The target was a YdhG-like domain-containing protein from Bacteroidota.

Target sequence: MEIDQYINTLSETEQEVIRQFRKAITENDNTVSESFGKFMSNPNAISFNEQGVFKYGLTVAKNYISFHSLVIYTNPELMEELKLKLPKAKFQKGCINFKTLDEFPASVLAEHIQASSKIDFSPMINRYLKKK

Starting binder sequence: GMVELSPELKRKLRRLVRKNPDDMDKFAEEAVRLLEKEGIDKDDIYNSGFSGYLYLMYLVVKSGEDEEEEEEQ

Modelled complex:
Amino acid sequence: MEIDQYINTLSETEQEVIRQFRKAITENDNTVSESFGKFMSNPNAISFNEQGVFKYGLTVAKNYISFHSLVIYTNPELMEELKLKLPKAKFQKGCINFKTLDEFPASVLAEHIQASSKIDFSPMINRYLKKK
Amino acid sequence: GMVELSPELKRKLRRLVRKNPDDMDKFAEEAVRLLEKEGIDKDDIYNSGFSGYLYLMYLVVKSGEDEEEEEEQ
Repeated sequence: MEIDQYINTLSETEQEVIRQFRKAITENDNTVSESFGKFMSNPNAISFNEQGVFKYGLTVAKNYISFHSLVIYTNPELMEELKLKLPKAKFQKGCINFKTLDEFPASVLAEHIQASSKIDFSPMINRYLKKK
Repeated sequence: GMVELSPELKRKLRRLVRKNPDDMDKFAEEAVRLLEKEGIDKDDIYNSGFSGYLYLMYLVVKSGEDEEEEEEQ
């Protein structure tokens, strides 16, 4: 299934969130390429990859949308900055769950992605390339 | 949010990475089945941070960095 076909299956609110979030990510981190499909057995992940390594993701659950980031997972200060700006969102290790743009405005995501894009992701890329 | 995983479950997940070090999809498939068996809803496995956690675990374990302190908890 192509990404546009998938997005058309979502609610109007979810479609608008996904549209704005995809734009915020791709406009503010030029290192990523977008892909859609299976990620860690989730069949419908929108992934943003640096040199083929998962960096950010968007997924849609029954009752919430999730923004995923390996940058937050390895840089907790970025998570704390988001917590100050997003009092209505639910924070988990490496992801943020929310329902609407009121809970997670795209402008806040844009600022976060700008900060994330300055973080050196090569340690994670090197782990992906490394074999034991 | 994410359900706290027992040390035993974390060890089982790490063994799955080592069983499938060159097949991320096989690791992920087996990991999802294990987490479902532990009672974690599939929707939460896919969305509430587990995908990122499993991916990070896969990268760390397959690269040989899994013997660091953070992996023992």

Every structure and binding outcome described here was a computed prediction, not a measurement.

Status of N47Y/Y55T: predicted affinity fell far below that of the starting design, which remained the baseline. Binder N47 had hydrogen-bonded to target T59, while binder Y55 had nestled among target F39, M40, V53, F54 and L70. The variant could not be placed reliably, but a small threonine would probably fill that hydrophobic patch poorly.

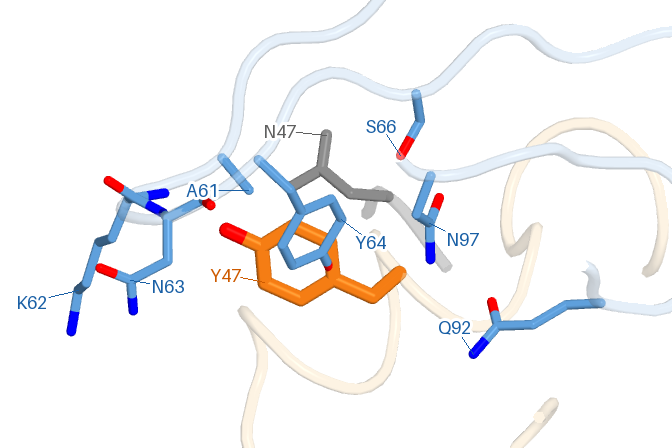
N47Y laid onto the earlier pose near target A61, Y64 and S66, with the old side chain gray, the new one orange and target residues blue. In every panel, a dashed line is a polar contact in that particular model; the text counts only contacts that most of the models share.

In the model, E29D/Y55F rendered the binder less sticky toward the target. Binder D29, in helix 2, gained a salt bridge to target K38. Binder F55 kept the tyrosine's hydrophobic contacts but, lacking a hydroxyl, lost the hydrogen bond to the backbone of target F54. That loss may have outweighed the new bridge.

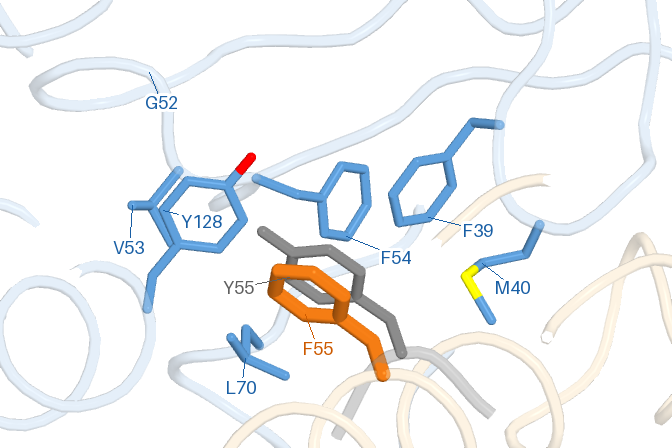
Y55F among target F39, M40, V53, F54 and L70.

The M2F/Y46L variant showed improved predicted binding and became the baseline. In a binder loop, F2 rested against target Q92, which methionine had only grazed. In helix 3, L46 stayed against target S41 and N42, giving up the tyrosine's contact with target P43 and its hydrogen bond to the S41 backbone. Either added packing or a more compact fit could have helped.

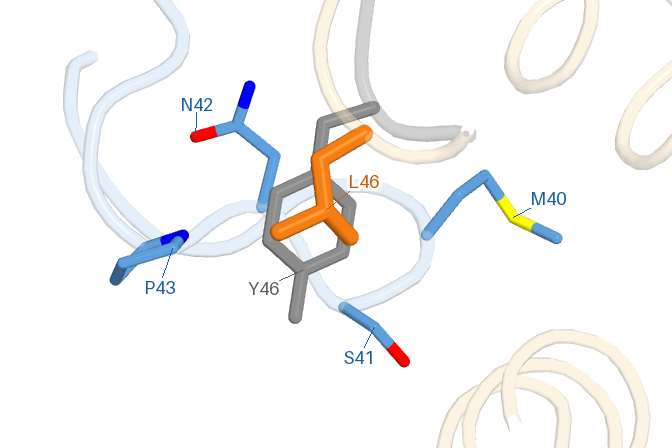
Y46L beside target S41, N42 and P43.

Status of K62Y/E65W: predicted affinity diminished greatly versus the baseline. Binder K62 had hydrogen-bonded to the backbone of target Y128 and K130, and binder E65 had formed a salt bridge with target R127. Both aromatic replacements found surfaces to lie against, but those polar links vanished and the binder shifted. Extra packing apparently could not replace them.

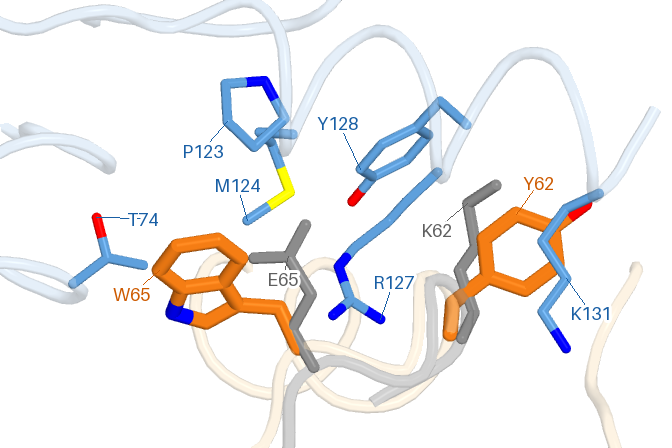
K62Y/E65W near target M124, R127, Y128 and K131, with the old binder laid onto the new pose.

S51P/K62R was predicted to make the binder stickier, and both substitutions were carried forward. In helix 4, binder S51 had touched only target F39, whereas proline also reached M40 and H68. Binder R62 preserved the hydrogen bond to the backbone of target Y128 and leaned against K131. Proline's rigid, nonpolar ring plausibly suited the start of a helix facing hydrophobic residues, though its contribution was not isolated.

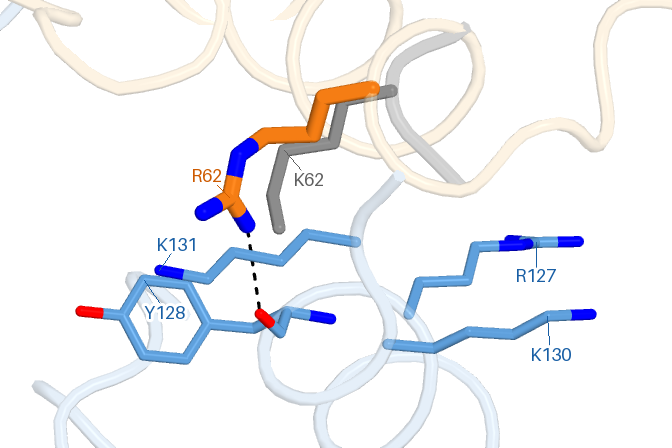
K62R beside target R127, Y128, K130 and K131.

The S48T variant showed greatly reduced predicted binding. From the loop between binder helices 3 and 4, S48 had touched target Y64 and hydrogen-bonded to target N97. Threonine lost both interactions and merely brushed target A61. Since both side chains carry a hydroxyl, the extra methyl group probably disturbed the loop's fit.

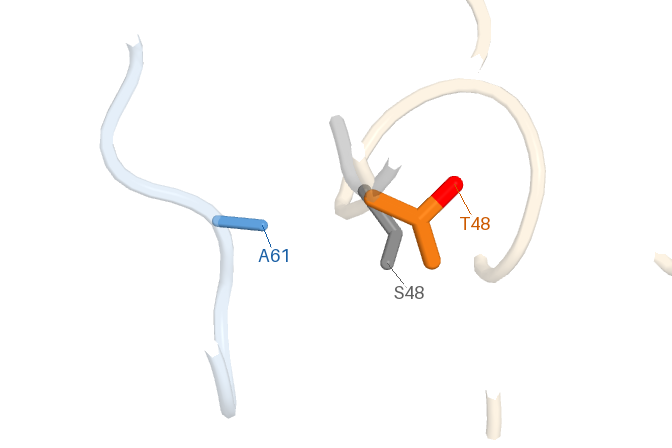
S48T near target A61, with the old binder laid onto the new pose.

Status of V32I/L56I: computed affinity diminished versus the baseline. Binder I32 made fuller contact with target S41, and binder I56 added target L70 to the leucine's partners, Y73 and M124. These local gains did not explain the decline. Elsewhere, backbone hydrogen bonds to target Q92 and S41 disappeared, suggesting that the isoleucines had nudged the wider interface.

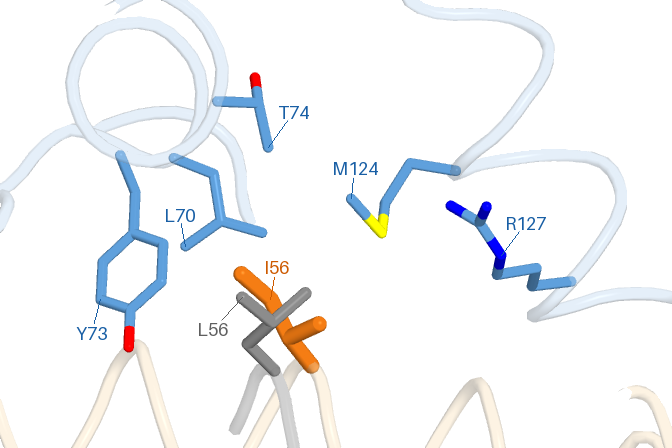
L56I among target L70, Y73 and M124.

In the model, L59G/R62I left the binder far less sticky. Binder L59 had covered target M124 and Y128, and binder R62 had bonded to the Y128 backbone. No dependable arrangement of the complex emerged. Glycine offers no side chain and tends to loosen helices, while isoleucine's side chain cannot donate a hydrogen bond, so either could have been costly.

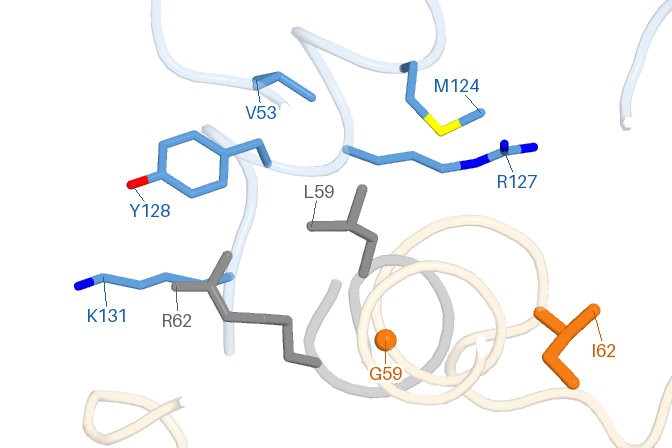
L59G/R62I laid onto the earlier pose near target M124, Y128 and K131.

The L46Y/P51S variant, which restored two starting residues, showed greatly reduced predicted binding. Binder Y46 regained its contact with target P43 and its bond to the S41 backbone, while binder S51 lost touch with target M40 and H68. This supported keeping leucine and proline as a pair, without revealing which mattered more.

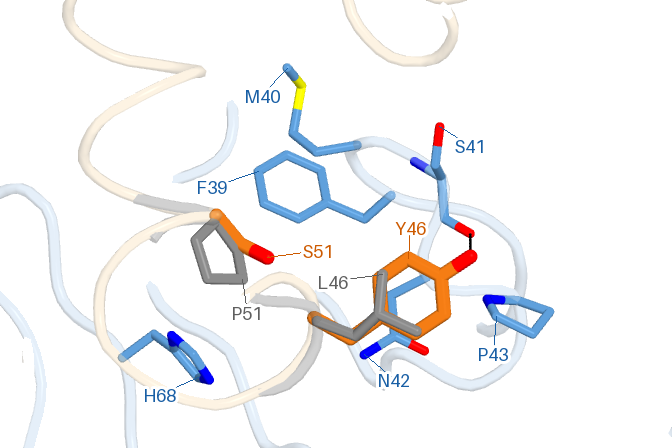
L46Y/P51S beside target F39, M40, S41, P43 and H68.

Status of L46D/Y53E: predicted affinity was roughly retained, and the baseline stayed as it was. Binder D46 kept the leucine's contacts and added a hydrogen bond to target S41. Binder Y53 had only skimmed target Y73, whereas E53 made a backbone hydrogen bond to it and a salt bridge with target K93. Polar links lost elsewhere, and binder K10 lying near the like-charged K93, may have offset these gains.

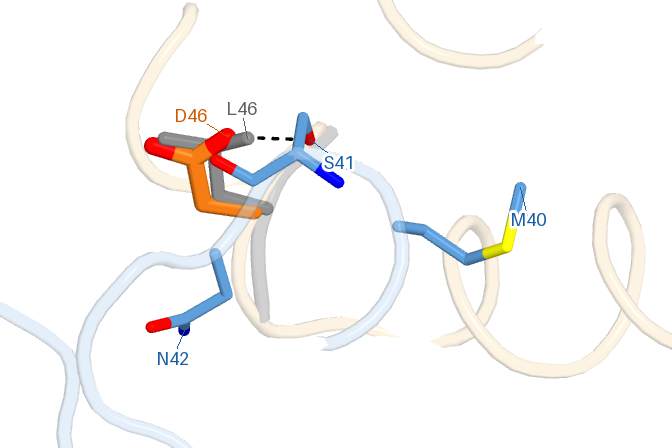
L46D beside target M40, S41 and N42.

F50Y rendered the binder stickier in the model and entered the baseline. Neither phenylalanine nor tyrosine at this helix 4 position touched the target consistently, and binder F2 stopped packing against target Q92. The benefit belonged to this single substitution, but the contacts did not explain it.

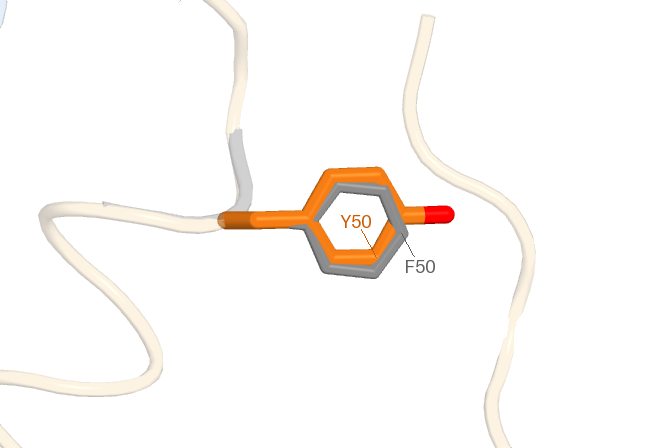
F50Y, with no target residue close enough to be drawn.

The F2L variant showed essentially unchanged predicted binding and was not kept. Binder F2 had made a backbone hydrogen bond to target Q92 and lain against K93, which leucine scarcely reached. Binder Q73 picked up contact with target K93, so the loop's interactions seemed dispensable or easily replaced.

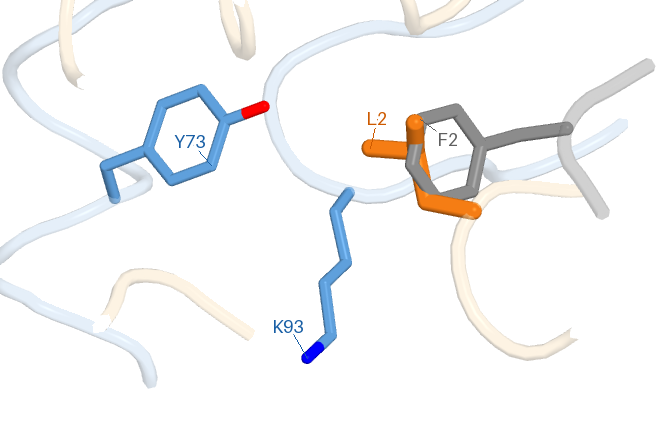
F2L near target Y73 and K93, with the old binder laid onto the new pose.

Status of N47T/S48H: predicted affinity dropped steeply from the baseline. Binder T47 kept the backbone hydrogen bond to target S66 but lost the asparagine's links to target N42, T59 and H68. Binder H48 still bonded to target N97, and both new residues bonded to target Y64, while binder D43 and D44 lost their holds nearby. The rearranged network apparently fitted less well.

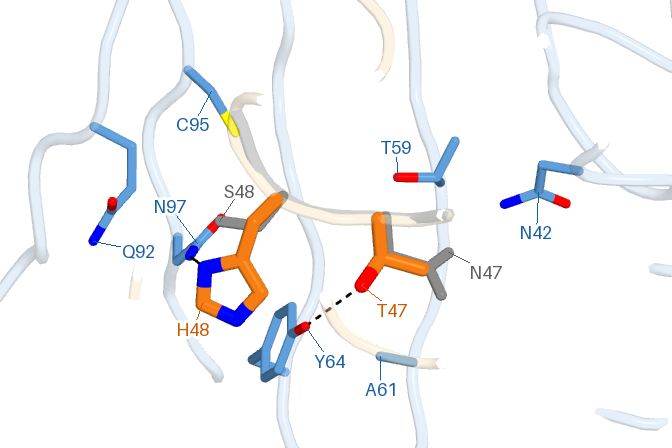
N47T/S48H among target N42, T59, A61, Y64 and N97.

N47Y alone was predicted to make the binder less sticky. The tyrosine preserved this position's backbone hydrogen bonds and added contact with target V60, but lost the asparagine's hydrogen bond to target N42. Binder D43 also let go of target A61 and K62. A compact amide seemed to suit this site better than a bulky ring.

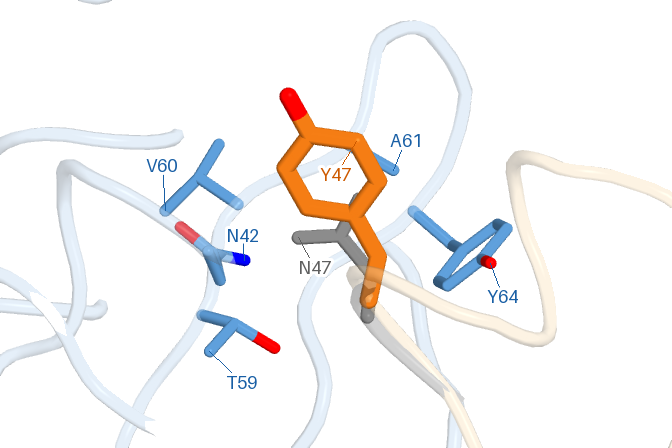
N47Y among target N42, T59, V60, A61 and Y64.

The Y55I/L56I variant showed reduced binding in the model. Binder I55 stayed on the hydrophobic patch but lost target V53 and the hydrogen bond to the F54 backbone, while binder I56 again added target L70. As with phenylalanine, nonpolar contact seemed an incomplete substitute for tyrosine, although L56I, also part of an earlier decline, may have shared the blame.

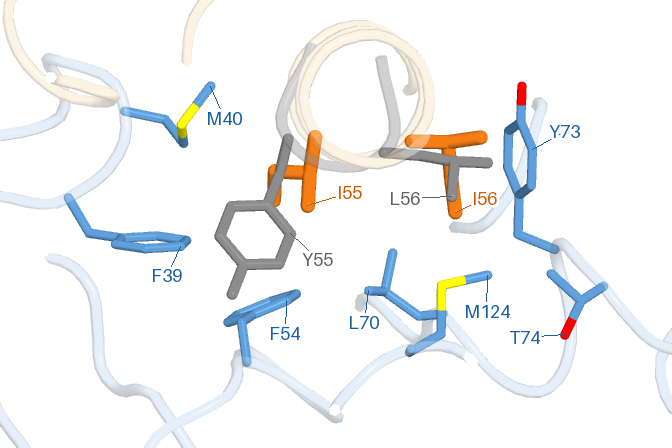
Y55I/L56I among target F39, M40, F54, L70, Y73 and M124.

Status of G52W/S63Q: computed affinity diminished greatly versus the baseline. Binder G52 had sat just within reach of target L70 and Y73; tryptophan pressed against both and bonded to the backbone of target K93. However, binder Q63 largely lost the serine's contact with target R127, and binder P51 and Y55 parted from target H68 and V53, respectively. The large ring may have wedged helix 4 out of its seat.

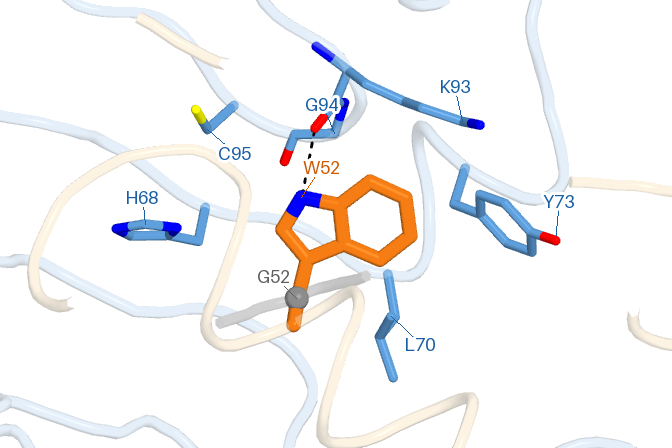
G52W among target H68, L70, Y73, K93 and G94.

In the model, D44E/E65Y made the binder far less sticky. Binder D44 had hydrogen-bonded to target Y64, and binder E65 had paired with target R127. The variant's placement was too uncertain to read new contacts. Lengthening the first acid may have misaligned its bond, and tyrosine, like tryptophan earlier, removed the charge needed for the salt bridge.

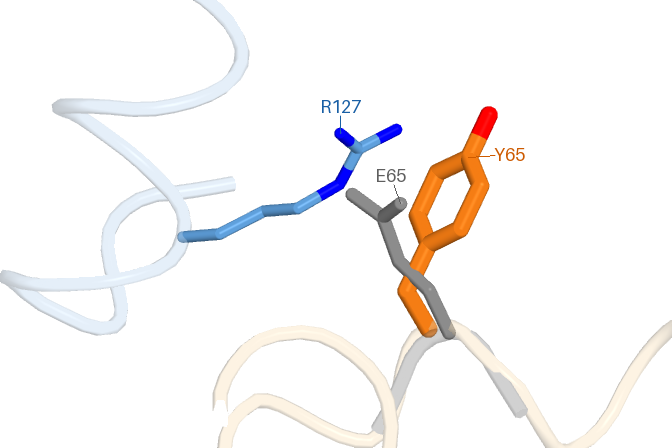
E65Y laid onto the earlier pose near target R127.

The best design carried M2F/Y46L/F50Y/S51P/K62R. It had a confidently modelled interface and was predicted to bind far better than the starting design.

Final binder sequence: GFVELSPELKRKLRRLVRKNPDDMDKFAEEAVRLLEKEGIDKDDILNSGYPGYLYLMYLVVRSGEDEEEEEEQ

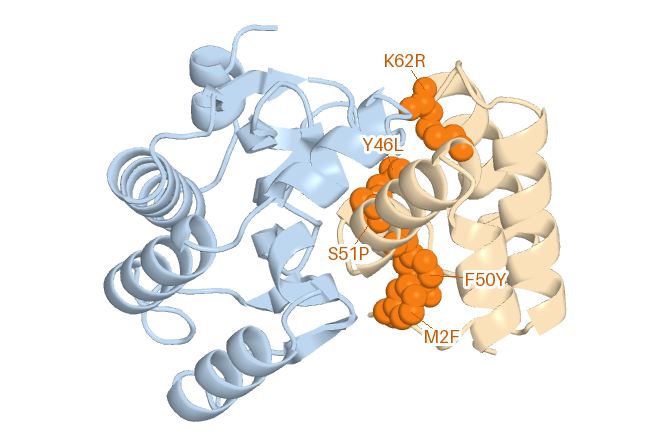
The whole final complex, with the target pale blue, the binder pale orange and the side chains that differ from the start as orange spheres.

Overall, the predictions favored a binder whose helix 4 lay closely along the target's hydrophobic surface. That meant proline at binder position 51 against target F39, M40 and H68, tyrosine at 55 to combine packing with a bond to the target's F54 backbone, and leucines at 56 and 59 over target Y73, M124 and Y128. Beside this core, they favored compact polar side chains, with the clearest evidence for binder N47 and S48, facing target N42, Y64 and N97.

Toward the edge, the preferred designs had a basic residue at binder position 62 for the backbone of target Y128 and glutamate at 65 for target R127. Binder position 2 accepted phenylalanine or leucine, position 46 appeared to accept leucine or aspartate, and tyrosine was preferred at 50 without a visible interface role.

The predictions argued against enlarging binder residues 47, 48 or 52, stripping the side chain from 59, or trading the polar links at 55, 62 and 65 for packing alone. Apart from positions 47 and 48, these cautions rested on paired substitutions and were less certain. New local contacts often brought no predicted benefit when established ones were lost elsewhere.